# A nanobody against an Aeromonas phage tail assembly chaperone

The target is a phage tail assembly chaperone from Aeromonas, or possibly one domain of it: MNNIDWSQKITPSMRAAEIAKSVRALRDSKLSESGWLVERHRDELEHLTSTALSAEQYVELQAYRQQLRDWPEQPGWPNIEMPSPPDWLALLLK

The starting nanobody, numbered sequentially along its chain, is: QVQLVESGGGLVQAGGSLRLSCAASGSTSGILAMGWYRQAPGKQRELVAAIFLSGNIEYADSVKGRFTLSRDNAKNTVYLQMNSLKPEDTAVYYCNVRGRNDYWGQGTQVTVSS

A model of the two together, with the target as the first chain:
Amino acid sequence: MNNIDWSQKITPSMRAAEIAKSVRALRDSKLSESGWLVERHRDELEHLTSTALSAEQYVELQAYRQQLRDWPEQPGWPNIEMPSPPDWLALLLK
Amino acid sequence: QVQLVESGGGLVQAGGSLRLSCAASGSTSGILAMGWYRQAPGKQRELVAAIFLSGNIEYADSVKGRFTLSRDNAKNTVYLQMNSLKPEDTAVYYCNVRGRNDYWGQGTQVTVSS
């Protein structure tokens, strides 16, 4: 009764940790795939060139990225929906 | 990789019109801007017209009112309608696509005779 066969035991906390790791990796991927848009917009502003994104689109992009950063701190994480990108971003990267 | 196919250049008398087209194909996700630059012999390449993801269209001052840029989003194609052409518009016109990387067409010659 006191012998534990670790090869047969995957605890709820081990499953939860594996899920959290996977969900965090997906979040990090969404930050990575959208980061170049921030870099380009800032570069365009610094060089006094016209920006490809409107100011409103850039605000939406930054809000989405902040929501992604804050997502792991929300109640119920990782079992809650990931923040959605603005529609124009979803289409751009599709 | 993005491939650009340019067409529509040629020789035209002053006051005439030409329509350039540029179709983008390949990995076309992430296109932020499409447009045209031109370069005359011995001069620097200059922006002619560009359309951005924002919907904003920029024209060089020298072509405003004469040239019109339009885009067919379904085909990833831009068109440059060039009216009231002048000899000083003579140049090689290059399609430009901006996104994660920047891409350039091979160029098409526009020659405006006086």
């Amino acid at each position: 009764m006191n012998n534990i066969d670790w090869s047969q035991k995957i605890t709820p906390s081990m499953r939860a940790a594996e899920i959290a790791k996977s969900v965090r990796a997906l979040r990090d991927s969404k930050l990575s795939e959208s980061g170049w848009l921030v870099e380009r917009h800032r570069d365009e502003l610094e060089h006094l060139t016209s920006t490809a994104l409107s100011a409103e689109q850039y605000v939406e992009l930054q809000a989405y990225r902040q929501q992604l950063r804050d997502w792991p701190e929300q109640p119920g994480w990782p079992n809650i929906e990931m923040p959605s990108p603005p529609d124009w971003l979803a289409l751009l990267l599709k | 990789q993005v491939q650009l196919v340019e067409s529509g250049g040629g020789l035209v008398q002053a006051g005439g019109s030409l329509r350039l087209s540029c179709a983008a194909s390949g990995s076309t996700s992430g296109i932020l801007a499409m447009g045209w630059y031109r370069q005359a012999p011995g001069k620097q390449r200059e922006l002619v017209a560009a359309i951005f993801l924002s919907g904003n269209i920029e024209y060089a001052d020298s072509v405003k009112g004469r040239f019109t840029l339009s885009r067919d989003n379904a085909k990833n194609t831009v068109y440059l309608q060039m009216n009231s052409l002048k000899p000083e518009d003579t140049a090689v016109y290059y399609c430009n696509v901006r996104g994660r990387n920047d891409y350039w067409g091979q160029g098409t010659q526009v020659t405006v005779s006086s």

Every structure and binding outcome described here comes from computation rather than from experiment.

## The helix bearing W36 and R40, and the loop at S50

The first variant carries L32F in the nanobody's CDR1. The original leucine nestles among the target's W36, L37, R40, A52 and L92, which bring together two helices and a loop. Next to the running best, at this point the starting design, the L32F variant is predicted to bind far worse. No reliable bound arrangement emerges, so its contacts cannot be read. Phenylalanine is hydrophobic like leucine, but its flat, rigid ring probably fits poorly in a space enclosed by so many neighbors. Leucine stays.

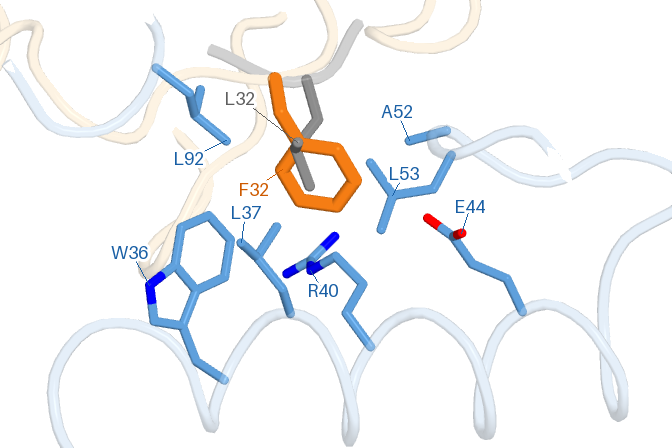
L32F is shown with target residues W36, L37, R40, E44, A52, L53 and L92, with the old side chain in gray, the new one in orange and the target's residues in blue. Here and below, any dashes link polar atoms that lie close in one sampled model; the text follows the consensus of the predictions, so the two can differ.

In CDR3, G99V replaces a glycine whose backbone forms a hydrogen bond with the target's R40. It would seem that G99V leaves predicted affinity far lower, and glycine is retained. The variant has no dependable placement on the target. Glycine can adopt backbone angles that are costly for other residues, whereas valine is especially restricted, so the mutation may distort the loop or simply crowd the target.

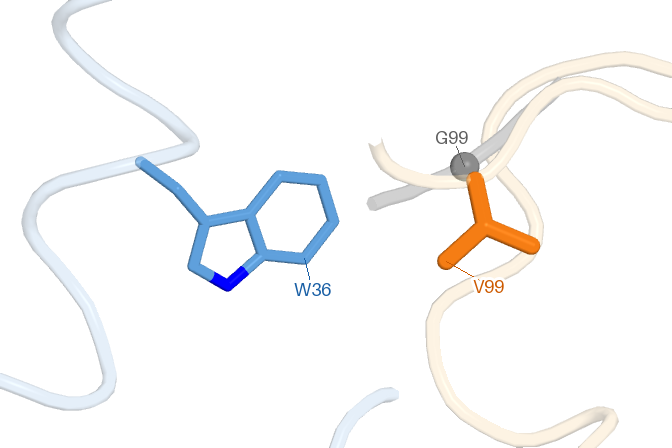
G99V is shown near the target's W36, with the variant laid onto the earlier design's pose.

The CDR2 mutation E58T shortens a glutamate that is hydrogen bonded to S50 in a target loop. Looking at E58T, the computed binding verdict is neutral, and the running best is unchanged. Threonine only grazes S50. The lost bond appears to be worth little, as is common when polar groups can bond to water instead.

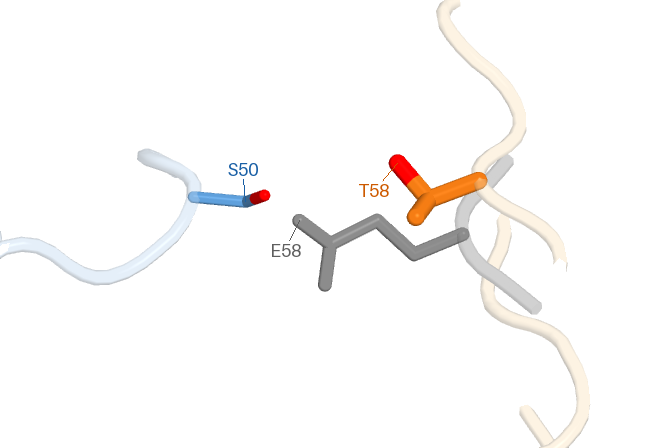
E58T is shown with the target's S50.

L32Y puts tyrosine in place of the CDR1 leucine that lies against the target's W36, L37, R40, A52 and L92. Under L32Y, predicted affinity drops steeply, and the mutation is set aside. Again the complex cannot be modelled with confidence. Since phenylalanine fares similarly without a hydroxyl, the ring they share is the likelier obstacle.

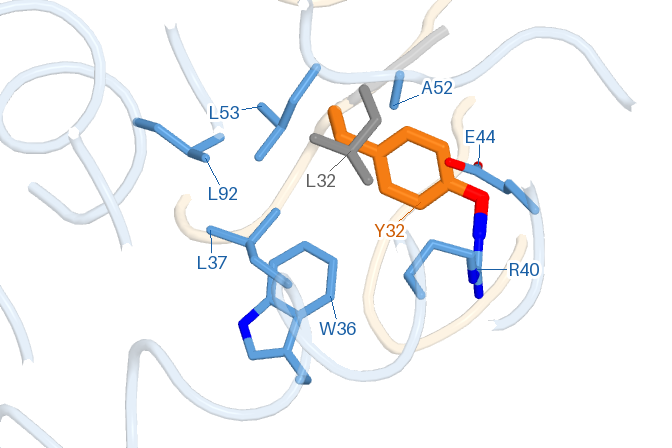
L32Y is shown among target residues W36, L37, R40, E44, A52, L53 and L92.

## CDR1 and CDR3 at the target's helices

G30R adds a long, charged side chain to CDR1, where glycine makes a backbone-to-backbone hydrogen bond with the target's L92. Next to the running best, the G30R variant is predicted to bind about equally well, and it is not adopted. The arginine lies along the target's W36, L92 and L93 and bonds to the backbone of L93 instead. The binder's R98 also gains contact with the target's R40 and a hydrogen bond to the backbone of S50. However, the binder's L32 loses its packing against R40, and the binder's S54 loses its backbone bond to the target's A52. These gains and losses appear to cancel.

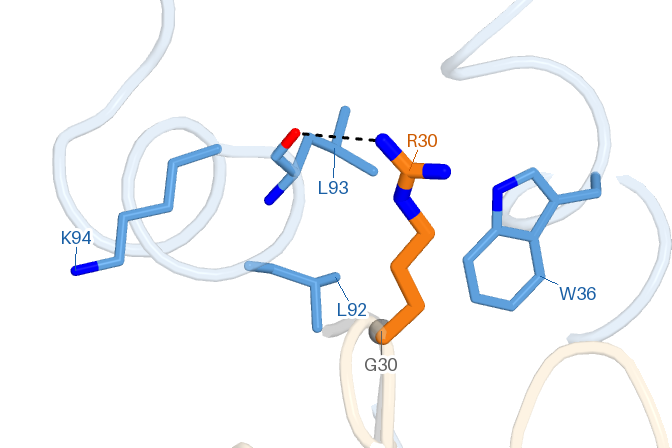
G30R is shown with target residues W36, L92, L93 and K94.

G99L introduces leucine at the CDR3 glycine whose backbone bonds to the target's R40. It would seem that G99L leaves modelled affinity much lower, so glycine remains. No trustworthy binding geometry is found. Leucine restricts the backbone less than valine does, which suggests that the difficulty goes beyond valine's branching close to the main chain.

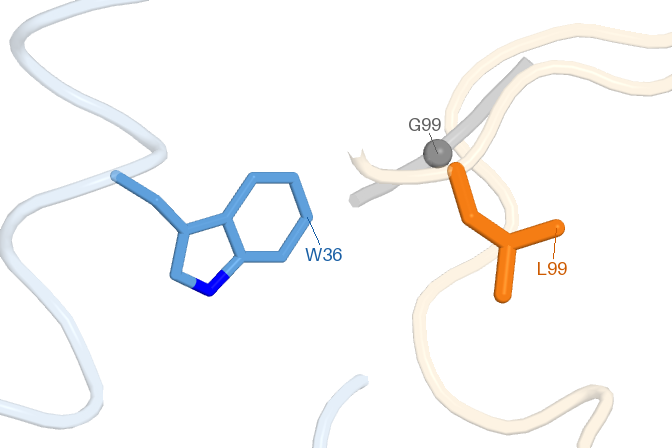
G99L is shown near the target's W36, with the variant superimposed on the earlier design's pose.

One position earlier in CDR3, R98S replaces an arginine that only brushes the target's R40. Looking at R98S, the predicted binding verdict is favorable, and this variant becomes the running best. The serine forms a hydrogen bond with R40, while the salt bridge from the binder's D102 to R40 disappears. A plausible explanation is that serine removes a positive charge from beside the target's arginine and offers it an oxygen to bond with. Together these effects seem to outweigh the lost salt bridge.

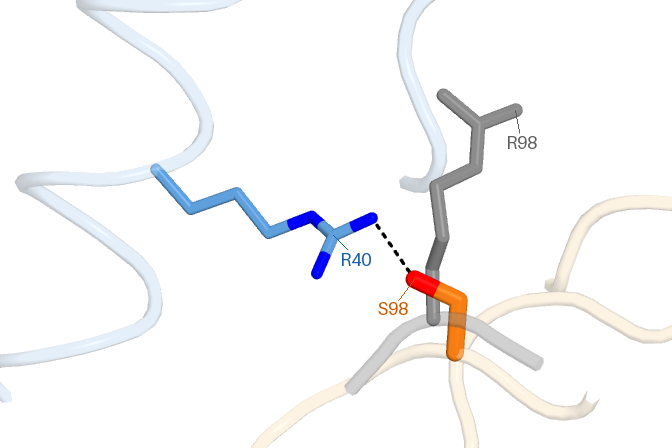
R98S is shown with the target's R40.

L32F returns, now on the background containing S98, where the binder's leucine still contacts the target's W36, L37, R40, A52 and L92. Under L32F, computed affinity again falls sharply, and leucine is kept. The variant has no credible bound position. Shrinking the side chain at binder position 98 apparently does nothing to accommodate a ring at position 32.

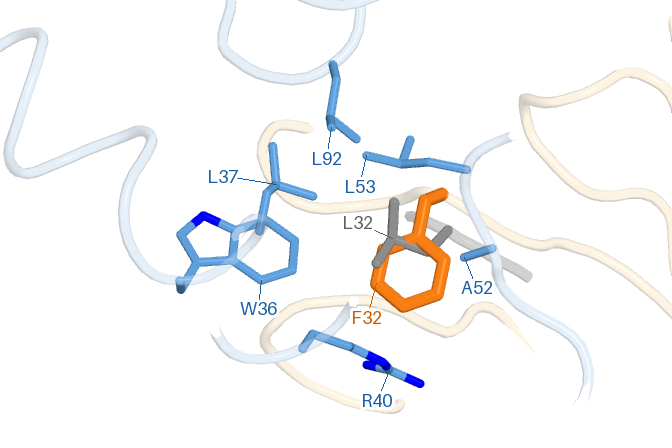
L32F is shown among target residues W36, L37, R40, A52, L53 and L92.

The next variant combines L32W in CDR1 with R100N in CDR3. The binder's L32 occupies the cluster around the target's W36, L37 and L92, and its R100 rests against W36. Next to the running best, the double variant is predicted to bind far worse, and neither mutation is carried forward. The model yields no reliable complex. Tryptophan extends the pattern of aromatic residues at position 32, but asparagine might also give up useful contact with W36, and the two effects cannot be separated.

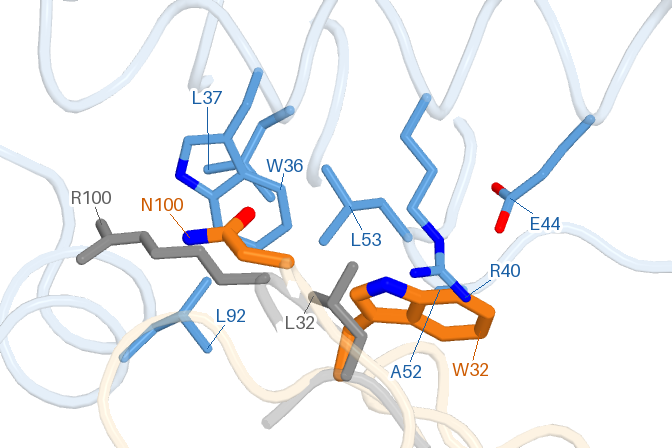
L32W and R100N are shown with target residues W36, L37, R40, E44, A52, L53 and L92, with the variant laid onto the earlier design's pose.

G99S places a small polar side chain on the CDR3 glycine that bonds through its backbone to the target's R40. It would seem that G99S, too, leaves predicted affinity far lower, and it is discarded. Its placement on the target is uncertain. With serine, valine and leucine behaving alike, the position probably needs either glycine's backbone freedom or the complete absence of a side chain.

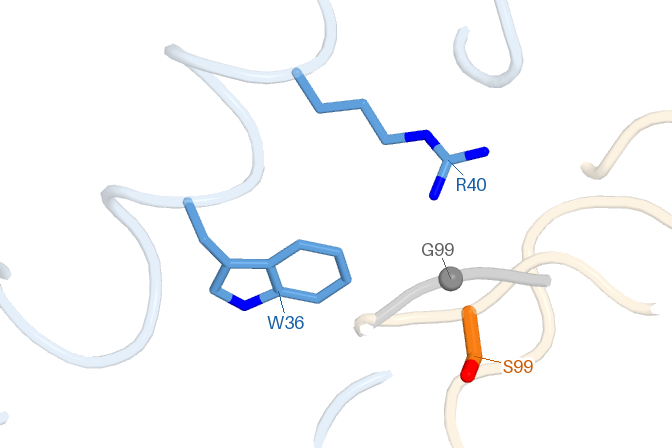
G99S is shown with the target's W36 and R40.

In CDR1, I31Y replaces an isoleucine that makes only glancing contact with the target's L92. Looking at I31Y, the computed binding verdict is unfavorable, and isoleucine stays. Tyrosine touches L92 just as lightly, and the losses appear in CDR2. The binder's F52 leaves the target's S50, while the binder's L53 loses both its backbone bond to A52 and its packing against L92. The larger residue may shift the way the neighboring loop meets the target.

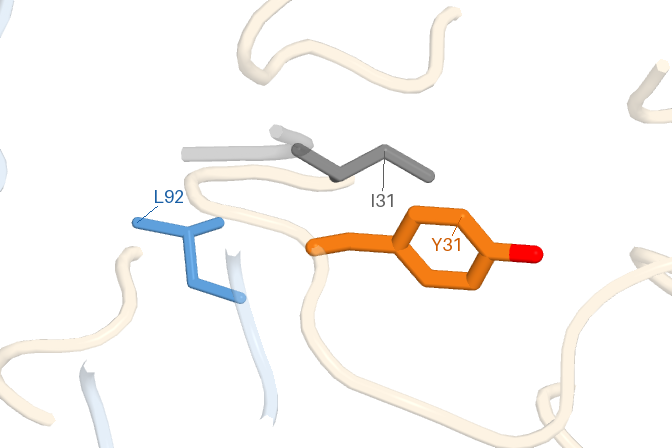
I31Y is shown with the target's L92.

A33S adds a hydroxyl to a CDR1 alanine that has no persistent contact with the target. Under A33S, predicted affinity goes up, and the variant becomes the running best, carrying both S33 and S98. The serine makes no persistent contact either, so the contacts do not explain the gain. An indirect effect on the loop that presents the binder's L32 is possible but unproven.

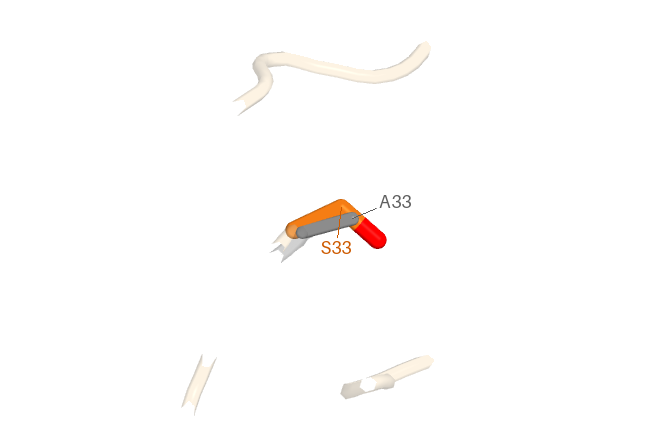
A33S is shown with no target residue close enough to be drawn.

## CDR2, CDR1 and the surface from S50 to L92

S54A removes a hydroxyl from the binder's CDR2. This serine forms a backbone-to-backbone hydrogen bond with the target's A52 and sits against the target's L53 and S54. Next to the running best, the S54A variant is predicted to bind far worse, and serine is retained. Alanine only skims the target's A52, S54 and Q57, the backbone bond is gone, and the binder's F52 loses contact with the target's S50. Alanine has the same backbone atoms as serine, so the hydroxyl may act indirectly, holding the loop in a shape that allows the bond.

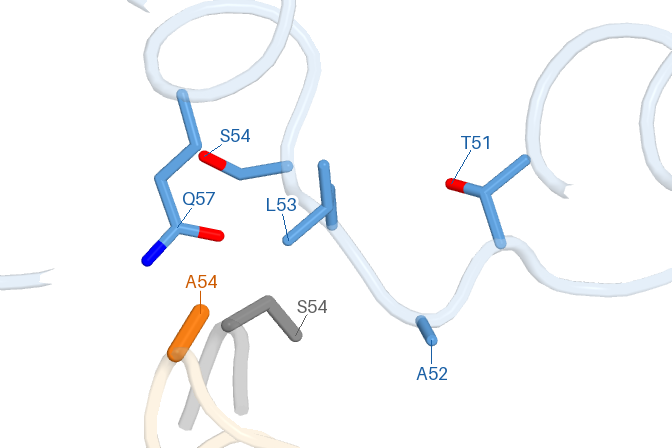
The binder's S54A is shown with target residues T51, A52, L53, S54 and Q57.

S54L puts a larger hydrophobic residue at the same binder position, where serine bonds to the backbone of the target's A52 and contacts its L53 and S54. It would seem that S54L leaves modelled affinity much lower, so it is not kept. No convincing bound arrangement is obtained. Both alanine and leucine lack the hydroxyl, which is consistent with a structural role for it, and leucine may add crowding as well.

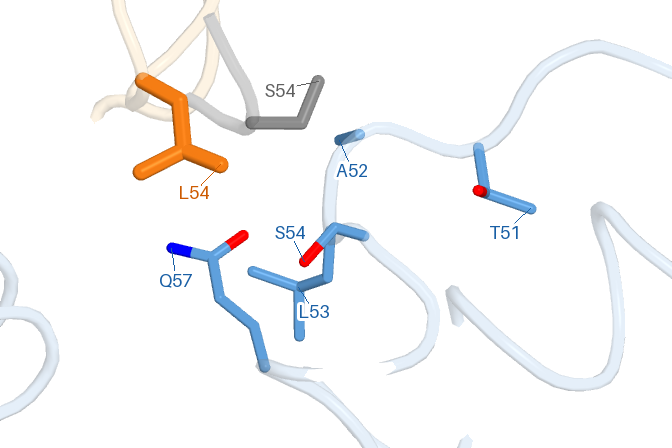
The binder's S54L is shown beside target residues T51, A52, L53, S54 and Q57.

F52L and L53F together swap two adjacent side chains in CDR2. In the running best, the binder's F52 rests against the target's S50 and A52, and the binder's L53 against W88 and L92. Looking at the swap, the predicted binding verdict is favorable, and both mutations enter the running best. The new L52 keeps contact with A52 alone. The new F53 retains W88 and L92, also reaches the target's L53 and Q57, and makes a backbone-to-backbone hydrogen bond with A52. The ring may cover this largely hydrophobic patch more fully, although neither mutation is tested alone and the gain belongs to the pair.

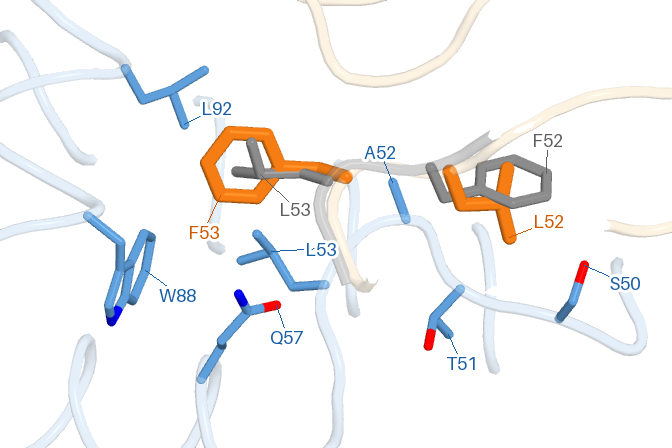
The binder's F52L and L53F are shown with target residues S50, T51, A52, L53, Q57, W88 and L92.

Another variant pairs G30I in CDR1 with E58N in CDR2. The glycine bonds to the backbone of the target's L92, and the glutamate to the target's S50. Under these two mutations, predicted affinity falls steeply, and both are left behind. The complex has no dependable geometry. Arginine at position 30 and threonine at position 58 were each tolerated earlier, so merely replacing either residue is an unlikely explanation. Isoleucine's branching could strain CDR1, but the variant does not reveal which mutation is responsible.

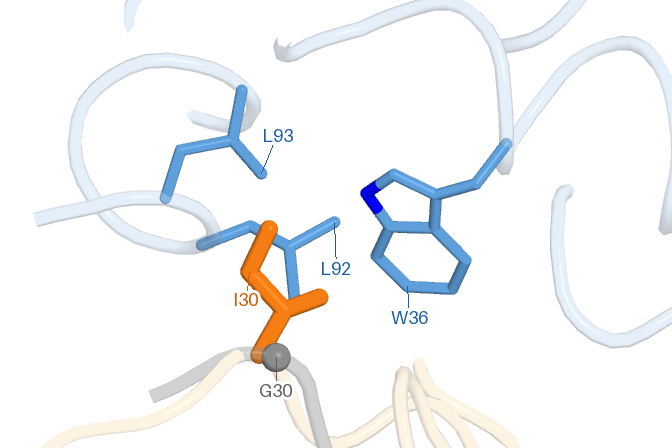
G30I is shown with target residues W36, L92 and L93, with the variant superimposed on the earlier design's pose.

## The assembled interface

The best design overall carries A33S, F52L, L53F and R98S. It is predicted to bind far better than the starting nanobody, with moderate confidence in the modelled interface.

Its sequence is: QVQLVESGGGLVQAGGSLRLSCAASGSTSGILSMGWYRQAPGKQRELVAAILFSGNIEYADSVKGRFTLSRDNAKNTVYLQMNSLKPEDTAVYYCNVSGRNDYWGQGTQVTVSS

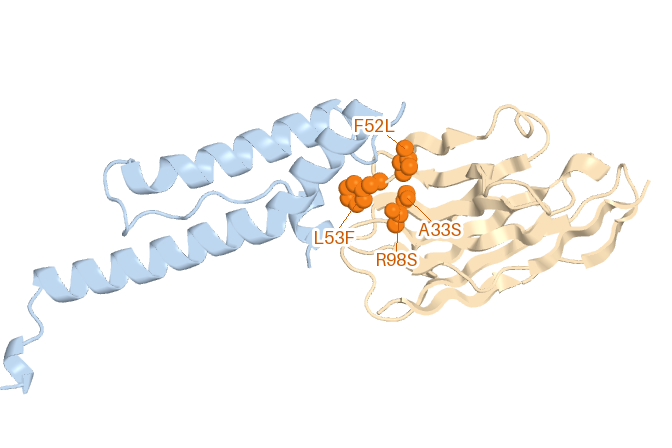
The whole final complex is shown with the target in pale blue, the binder in pale orange and the side chains that differ from the start as orange spheres.

## What the target wants from a binder

The predictions favor hydrophobic side chains of particular shapes at two sites. Leucine at binder position 32 fits among the target's W36, L37, R40, A52 and L92, and aromatic replacements are best avoided there. Phenylalanine at binder position 53, paired with leucine at 52, suits the patch formed by the target's L53, Q57, W88 and L92.

Around these sites, the predictions favor small residues and backbone hydrogen bonds. The binder's F53 and S54 both bond to the backbone of the target's A52, and position 54 prefers serine to alanine or leucine. The target's R40 is best met by serine rather than arginine at binder position 98, and by glycine at 99, where even serine is poorly tolerated. The salt bridge from the binder's D102 appears dispensable.

At the margins, the binder's G30 bonds to the target's L92 and its E58 to S50, but each accepts at least one replacement, and the pairing of G30I with E58N is the change to avoid. The binder's R100 lies against W36, though its own contribution is untested. Positions with little or no target contact also count in the predictions, which favor isoleucine over tyrosine at binder position 31 and serine over alanine at 33.